User: The target is a bacterial antibiotic biosynthesis monooxygenase: MFAVIYRFKLKPQQEKSYQQYWRTIVNYFVKHRGAMGCCLHKGEDGLWLAYSRWPDKATRDAAWPGGQAPNENLPIEIKETIRKMQAIRQENQDLEQYDELCFDVVEDLLNFVDA

The starting antibody Fv, numbered sequentially along each chain, is: VH: QVQLTESGPGLVAPSQSLSITCTVSGFSLTKSLVHWVRQPPGKGLEWLVVIRSSGETRYNSALKSRLSISKDNSKSQVFLKMNSLQTDDTAMYYCARFGSSGYWGQGTTLTVSS VL: DIELTQSPATLSVTPGDSVSLSCRASQSNITPIHWYQQKSHESPRLLIKYDDRLDSGIPSRFSGSGSGTDFTLSINSVETEDFGMYFCQQRDNWRATFGGGTKLEIK

A model of the two together, with the target as the first chain:
Amino acid sequence: MFAVIYRFKLKPQQEKSYQQYWRTIVNYFVKHRGAMGCCLHKGEDGLWLAYSRWPDKATRDAAWPGGQAPNENLPIEIKETIRKMQAIRQENQDLEQYDELCFDVVEDLLNFVDA
Amino acid sequence: QVQLTESGPGLVAPSQSLSITCTVSGFSLTKSLVHWVRQPPGKGLEWLVVIRSSGETRYNSALKSRLSISKDNSKSQVFLKMNSLQTDDTAMYYCARFGSSGYWGQGTTLTVSS
Amino acid sequence: DIELTQSPATLSVTPGDSVSLSCRASQSNITPIHWYQQKSHESPRLLIKYDDRLDSGIPSRFSGSGSGTDFTLSINSVETEDFGMYFCQQRDNWRATFGGGTKLEIK
Repeated sequence: MFAVIYRFKLKPQQEKSYQQYWRTIVNYFVKHRGAMGCCLHKGEDGLWLAYSRWPDKATRDAAWPGGQAPNENLPIEIKETIRKMQAIRQENQDLEQYDELCFDVVEDLLNFVDA
Repeated sequence: QVQLTESGPGLVAPSQSLSITCTVSGFSLTKSLVHWVRQPPGKGLEWLVVIRSSGETRYNSALKSRLSISKDNSKSQVFLKMNSLQTDDTAMYYCARFGSSGYWGQGTTLTVSS
Repeated sequence: DIELTQSPATLSVTPGDSVSLSCRASQSNITPIHWYQQKSHESPRLLIKYDDRLDSGIPSRFSGSGSGTDFTLSINSVETEDFGMYFCQQRDNWRATFGGGTKLEIK
């Protein structure tokens, strides 16, 4: 399995809308693009962390090419939501930049959480 | 106050190398990224390279074999080098911090001529 | 690799006219578009950021719009200080791309 960690700042007034965009996008990519899920974490001092899981790097790169636009056959609502999320991300990265971190998952001891 | 200032040689002969320095103030190179952009006389803007807070770099693919970028965080300086200069490398060279305020240096002119 | 195509290359207008400048992306662009103004012998100046937000101190006669591959900078009632070059820009996680520019000149 392959994991990606995103780190970014969010302003307080961006938090609710960012979570809504993030949820819409993640649900679509889990359902249609092979994503295995994501955990979004709020840290102190406005730092956020998203932990994302994929079967492998190739699946992630096909679904979300690094540095390139997503597949043109995305629904228009999803494209618009991605642009809104990217606008927030870019604004905050322009102020304080964080690189994505990529990992092979060596051992997974996370438990399932039943509703 | 954020400032970027370029300094370079002005005139260079063909086949020689360019070295330009961008000196920054009002922000830290450990937290922000810096871009280089050039503009030939009477023409548009051409992005050259970025160096990120981590020191990782990406280059304009057409120029990658001739470009290198580095920085010294403690001196607040970013260094652009370009090899094998030709006359069509004549341009204004800018360093910039893109973002919510869009900071650019004043630029430094490079003329590549015999 | 995203390309930005700006049109027209030159736009000749009289002060008081309202104008629109086009920026077209080579593919559906998911990253924001930014717009710069550049006057003779000056560095570029940020006008519009993140598709449609004015930078601080930019007059409200400027506006940005668009979606998909088509983006527009609009100037309502052009003033004499508005003549110059206009560039669109997009940035992904690493790279930046500029359009070829539109020259706004007096008729």

All structures and binding changes here are computed predictions rather than measurements.

Heavy Leu33 packs on target Gln97. Does mutating Leu33 to Tyr loosen the antibody's hold?

Expert: Yes, the predicted hold is reduced. Tyr33 still packs on Gln97 and adds a backbone hydrogen bond to it, but heavy Ser53 loses a bond to that same residue. The larger ring may disturb its neighbour.

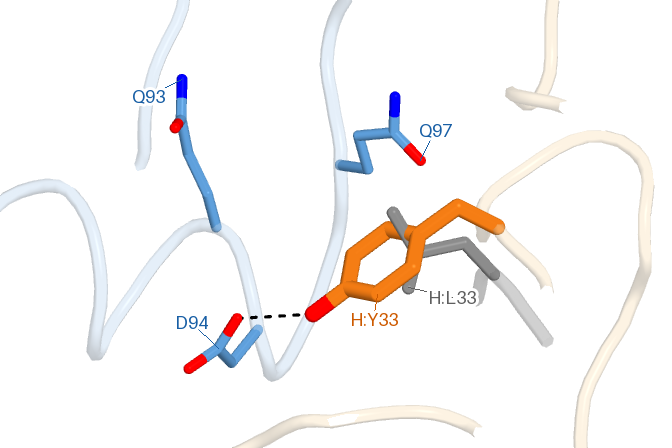
Heavy Leu33 to Tyr near target Gln93, Asp94 and Gln97, with the old side chain gray, the new one orange and target residues blue. Only one of the repeated predictions is pictured each time, with dashes for its possible hydrogen bonds; the text counts only contacts that most of the models share.

User: Light Asn29 bonds through its backbone to target Arg83, while light Arg91 hydrogen-bonds to target Gln90 and forms a salt bridge with Asp94. Is Asn29 to Tyr with Arg91 to Thr an upgrade?

Expert: No, it's a large predicted downgrade, with no reliable docking position. Threonine lacks arginine's reach and charge, though either mutation could be responsible.

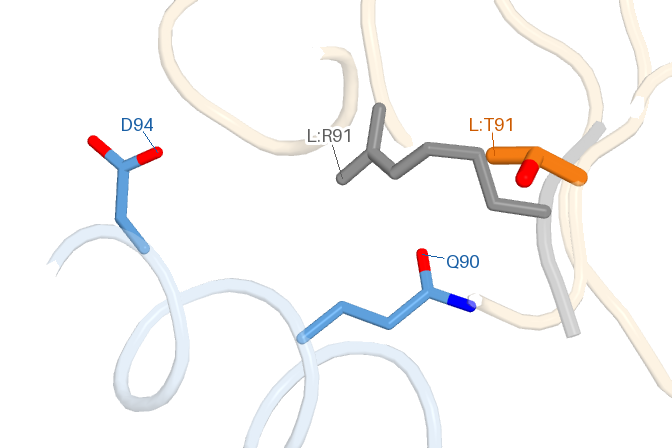
Light Arg91 to Thr, with target Gln90 and Asp94.

User: Light Asn29 and Thr31 both make backbone hydrogen bonds to target Arg83. What would you anticipate from Asn29 to Trp plus Thr31 to Ile?

Expert: A decline in predicted binding. Ile31 keeps its bond, but Trp29 only grazes target Lys79 and Arg83, and light Ser28 loses its bond to target Glu72. The added bulk may shift this loop.

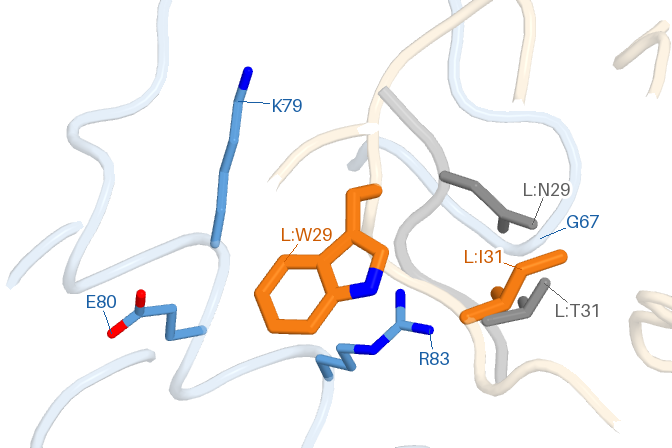
Light Asn29 to Trp and Thr31 to Ile, with target Lys79, Glu80 and Arg83.

User: Light His34 hydrogen-bonds to target Gln90. Does His34 to Arg weaken the hold?

Expert: Yes, the predicted hold is far weaker, and the complex has no dependable arrangement. A long, charged side chain probably fits poorly where the compact histidine meets Gln90.

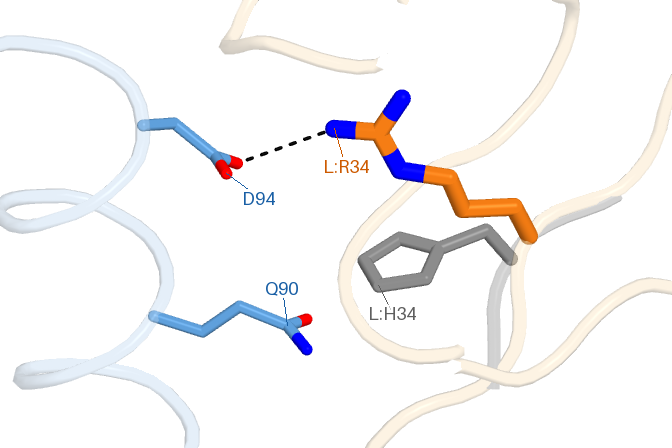
Light His34 to Arg, with target Gln90 and Asp94.

User: Light Ile30 packs against target Trp64, Ala69, Pro70 and Ile82. Is Ile30 to Leu an improvement on the parent?

Expert: Yes, it's a predicted upgrade and becomes the new parent. Leu30 keeps Ile82 and now meets target Pro65, Asn71 and Lys79. Leucine branches farther from the backbone, which may suit this hollow between loop and helix.

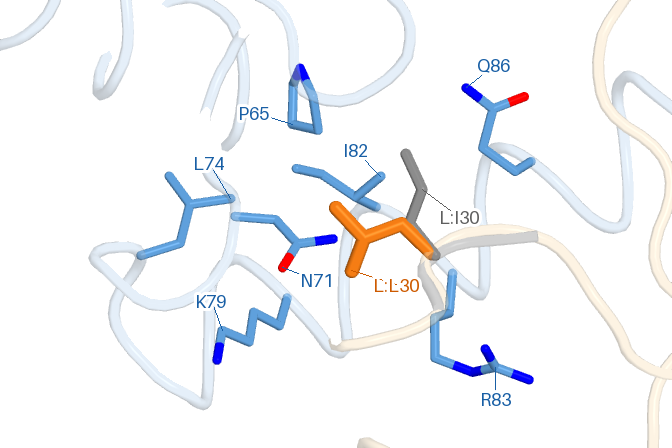
Light Ile30 to Leu, with target Pro65, Asn71, Lys79 and Ile82.

User: In this parent, heavy Leu33 still rests on target Gln97. What would you expect from Leu33 to Tyr now?

Expert: Predicted binding declines. Tyr33 packs on Gln97, but heavy Ser53 loses its hydrogen bonds there, again suggesting that the ring unsettles its neighbour.

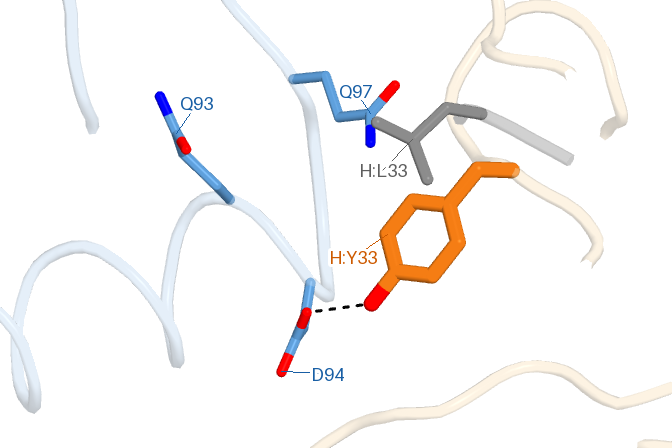
Heavy Leu33 to Tyr, with target Gln93, Asp94 and Gln97.

User: Heavy Gly99 just brushes target Asp94, and light Arg91 engages both Gln90 and Asp94. Does Gly99 to Asp with Arg91 to Tyr reduce the hold?

Expert: Yes, the predicted hold drops sharply. Tyr91 stays on Gln90 but cannot form the salt bridge, and light Tyr50 loses its bond to Asp94. Heavy Asp99 remains at the fringe of Asp94. Removing positive charge and adding negative charge near this carboxylate could both hurt.

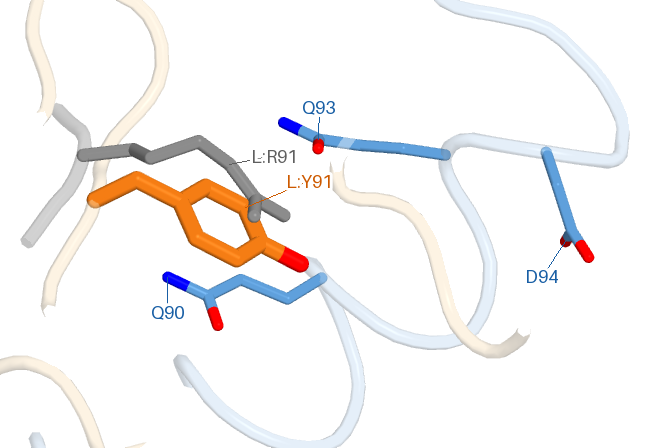
Light Arg91 to Tyr, with target Gln90, Gln93 and Asp94.

User: Heavy Leu33 contacts target Gln97, and light Asn29's backbone bonds to target Arg83. Is Leu33 to Tyr with Asn29 to Leu an upgrade?

Expert: Yes, the predictions favor it, and both mutations carry forward. Tyr33 packs on Gln97 and now hydrogen-bonds to target Asp94. Leu29 keeps the backbone bond, and light Trp94 gains contact with target Gln93 and Gln97. Since Tyr33 alone did worse in the same parent, Leu29 seems to tip the balance, perhaps by adjusting how the antibody sits.

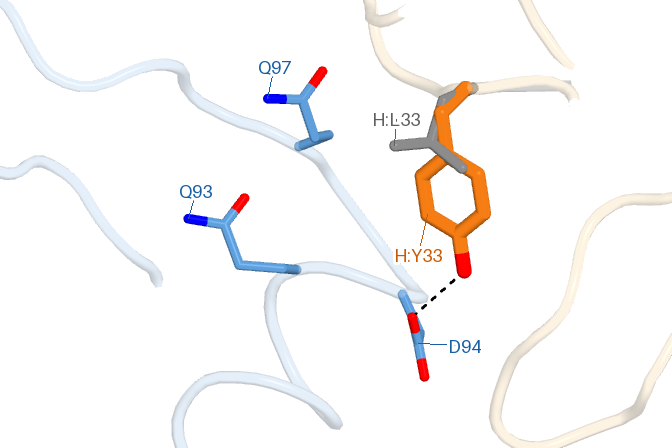
Heavy Leu33 to Tyr, with target Gln93, Asp94 and Gln97.

User: Heavy Ser32 hardly reaches target Gln97. What outcome would you anticipate from Ser32 to Gln?

Expert: A predicted improvement, making this mutant the parent. Gln32 hydrogen-bonds to the target backbone at Gln93 and Asp94, and heavy Tyr33 gains bonds to target Gln97, Tyr98 and Asp99. The longer amide side chain apparently spans a gap to the helix end that serine cannot.

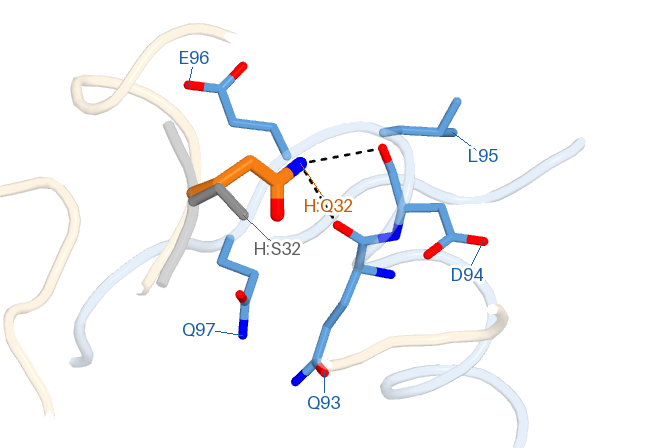
Heavy Ser32 to Gln, with target Gln93 through Gln97.

User: Light Ile33 has only marginal contact with target Arg83. Does Ile33 to Thr weaken the hold?

Expert: No, the predicted hold is essentially unaffected, and the parent stays. Thr33 is just as peripheral, which probably explains the tolerance.

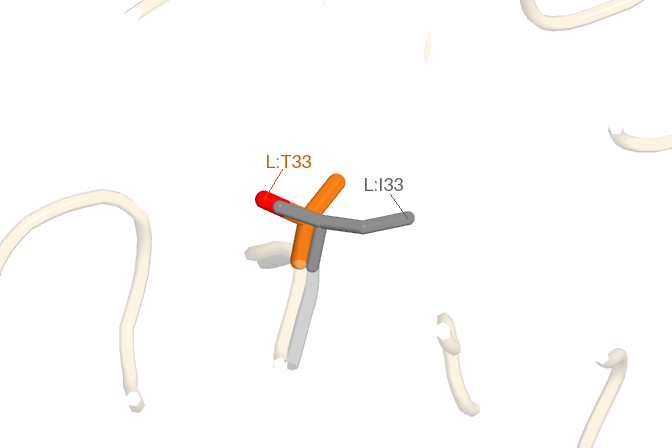
Light Ile33 to Thr, with no target residue close enough to draw.

User: Light Leu30 sits among target Pro65, Asn71, Leu74, Lys79 and Ile82, and light Arg91 hydrogen-bonds to target Gln90. Is Leu30 to Phe with Arg91 to His an upgrade?

Expert: No, it's a steep predicted downgrade. Phe30 trades Pro65 and Asn71 for Ala69 and Pro70, while His91 packs on Gln90 and keeps the backbone bond but not the side-chain one. The ring may crowd the hollow, or arginine may be missed. The pairing leaves that open.

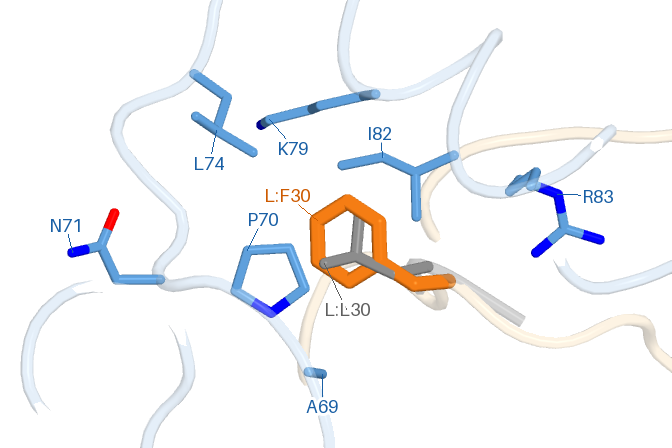
Light Leu30 to Phe, with target Ala69, Pro70, Leu74, Lys79 and Ile82.

User: Heavy Ser101 only skims target Asp94. What would you expect from Ser101 to Gly?

Expert: Essentially no change in predicted binding, so serine stays. Gly101 is similarly distant, suggesting that the hydroxyl contributes little.

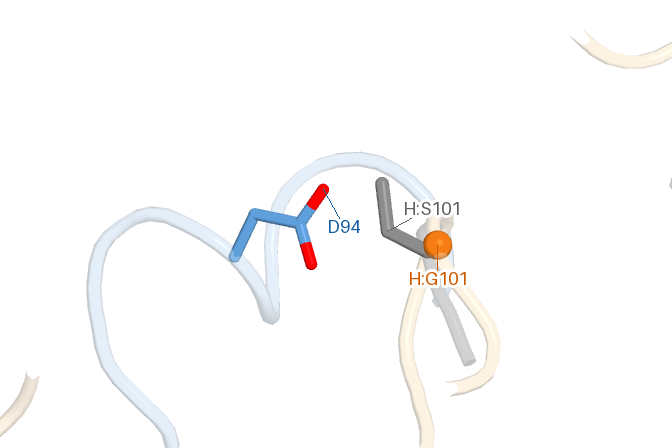
Heavy Ser101 to Gly, with target Asp94.

User: Heavy Ser100 packs on target Glu91 and bonds through its backbone to Asp94, while light Asp51 forms a salt bridge with target Arg83. Does Ser100 to Arg with Asp51 to Trp reduce the hold?

Expert: Yes, the modelled hold weakens. Arg100 pairs with Glu91 but approaches the target's positive Lys11. Trp51 packs on Arg83 and bonds to its backbone, without the salt bridge. Heavy Gln32 also trades its bonds for one to target Leu95. Repulsion, the lost charge pair or that shift could each contribute.

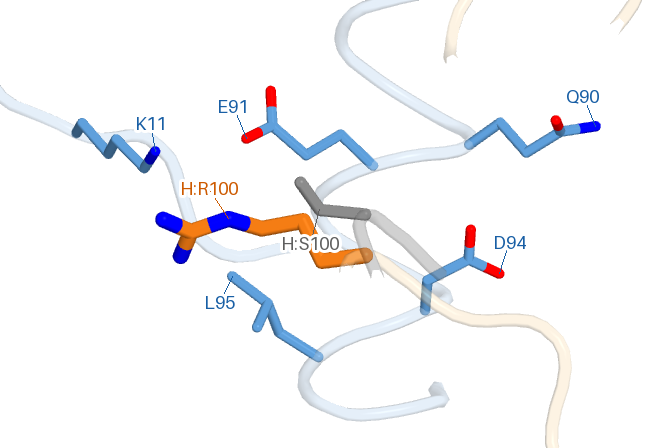
Heavy Ser100 to Arg, with target Lys11, Glu91, Asp94 and Leu95.

User: Heavy Ser53 hydrogen-bonds to the backbone of target Gln97. Is Ser53 to Gly an upgrade?

Expert: No, it's a predicted downgrade. Gly53 bonds to Gln97 through its own backbone, but heavy Tyr33 loses a bond there and heavy Gln32 moves from target Gln93 and Asp94 to Leu95. The serine hydroxyl probably helps keep this network aligned.

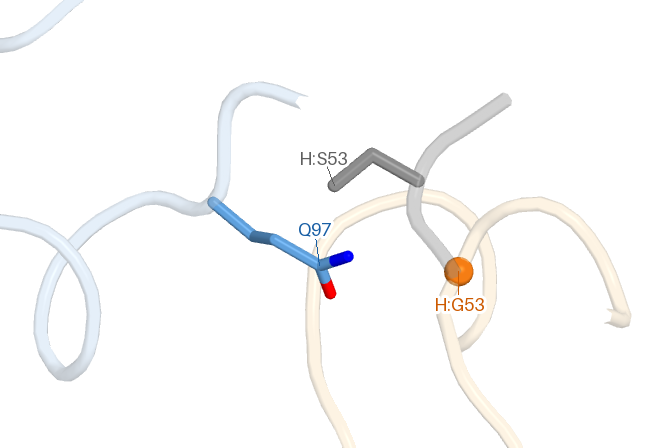
Heavy Ser53 to Gly, with target Gln97.

User: Heavy Ser100 touches target Glu91 and Asp94. What would you anticipate from Ser100 to Ala on its own?

Expert: About the same predicted binding, so the parent is unchanged. Ala100 keeps both contacts and adds a backbone bond with target Gln90. Heavy Ser101 gains bonds to Asp94 while heavy Arg97 loses one. The hydroxyl appears dispensable.

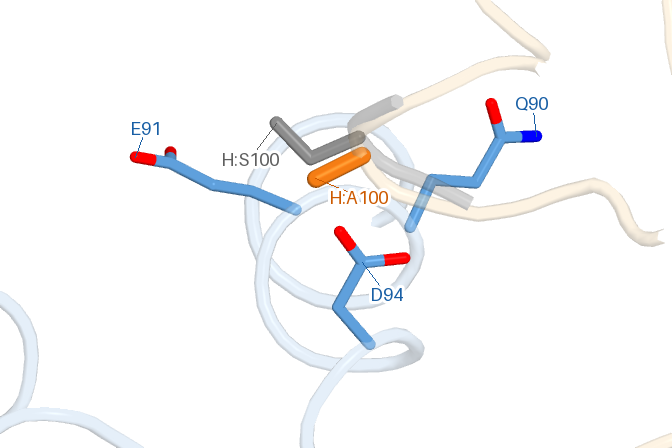
Heavy Ser100 to Ala, with target Gln90, Glu91 and Asp94.

User: Light Arg53 forms a salt bridge with target Glu91. Does Arg53 to Glu loosen the hold?

Expert: No, the predicted hold is about the same, and the parent stands. Glu53 makes no persistent target contact, so that salt bridge seems to add little, perhaps because it is exposed to water.

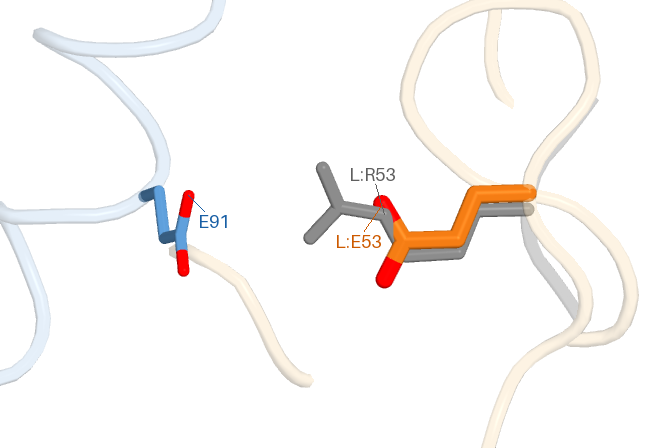
Light Arg53 to Glu, with target Glu91.

User: Which design is best overall?

Expert: The one combining heavy Ser32 to Gln and Leu33 to Tyr with light Asn29 to Leu and Ile30 to Leu. It has a confidently modelled interface and far better predicted binding than the start: VH: QVQLTESGPGLVAPSQSLSITCTVSGFSLTKQYVHWVRQPPGKGLEWLVVIRSSGETRYNSALKSRLSISKDNSKSQVFLKMNSLQTDDTAMYYCARFGSSGYWGQGTTLTVSS VL: DIELTQSPATLSVTPGDSVSLSCRASQSLLTPIHWYQQKSHESPRLLIKYDDRLDSGIPSRFSGSGSGTDFTLSINSVETEDFGMYFCQQRDNWRATFGGGTKLEIK

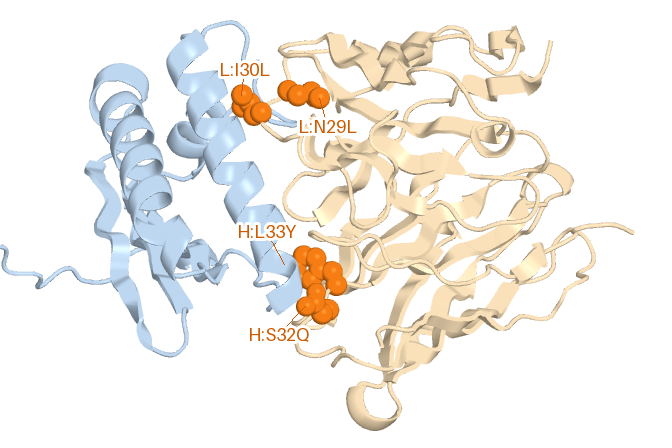
The final complex, with the target pale blue, the antibody pale orange and the mutated side chains as orange spheres.

User: What does this target want from a binder?

Expert: The predictions favor leucine at light 30, in the hollow by target Pro65, Leu74 and Ile82. Along the target helix, they favor a light chain that bonds to Arg83 through its backbone and Asp51, and to Gln90 through His34 and Arg91. From target Gln93 to Asp99, they favor hydrogen bonding by heavy Gln32, Ser53 and Tyr33, with the tyrosine paying off only alongside light Leu29. Heavy Arg97 and Arg52 supply positive charge for target Asp94 and Asp99.

Light 33 and 53 and heavy 100 and 101 tolerate some change. The predictions argue against arginine at light 34 and glycine at heavy 53. They also caution against aromatic rings at light 29, 30 or 51, added charge at heavy 99 or 100, and replacing light Arg91, although each of those appears only in paired mutations.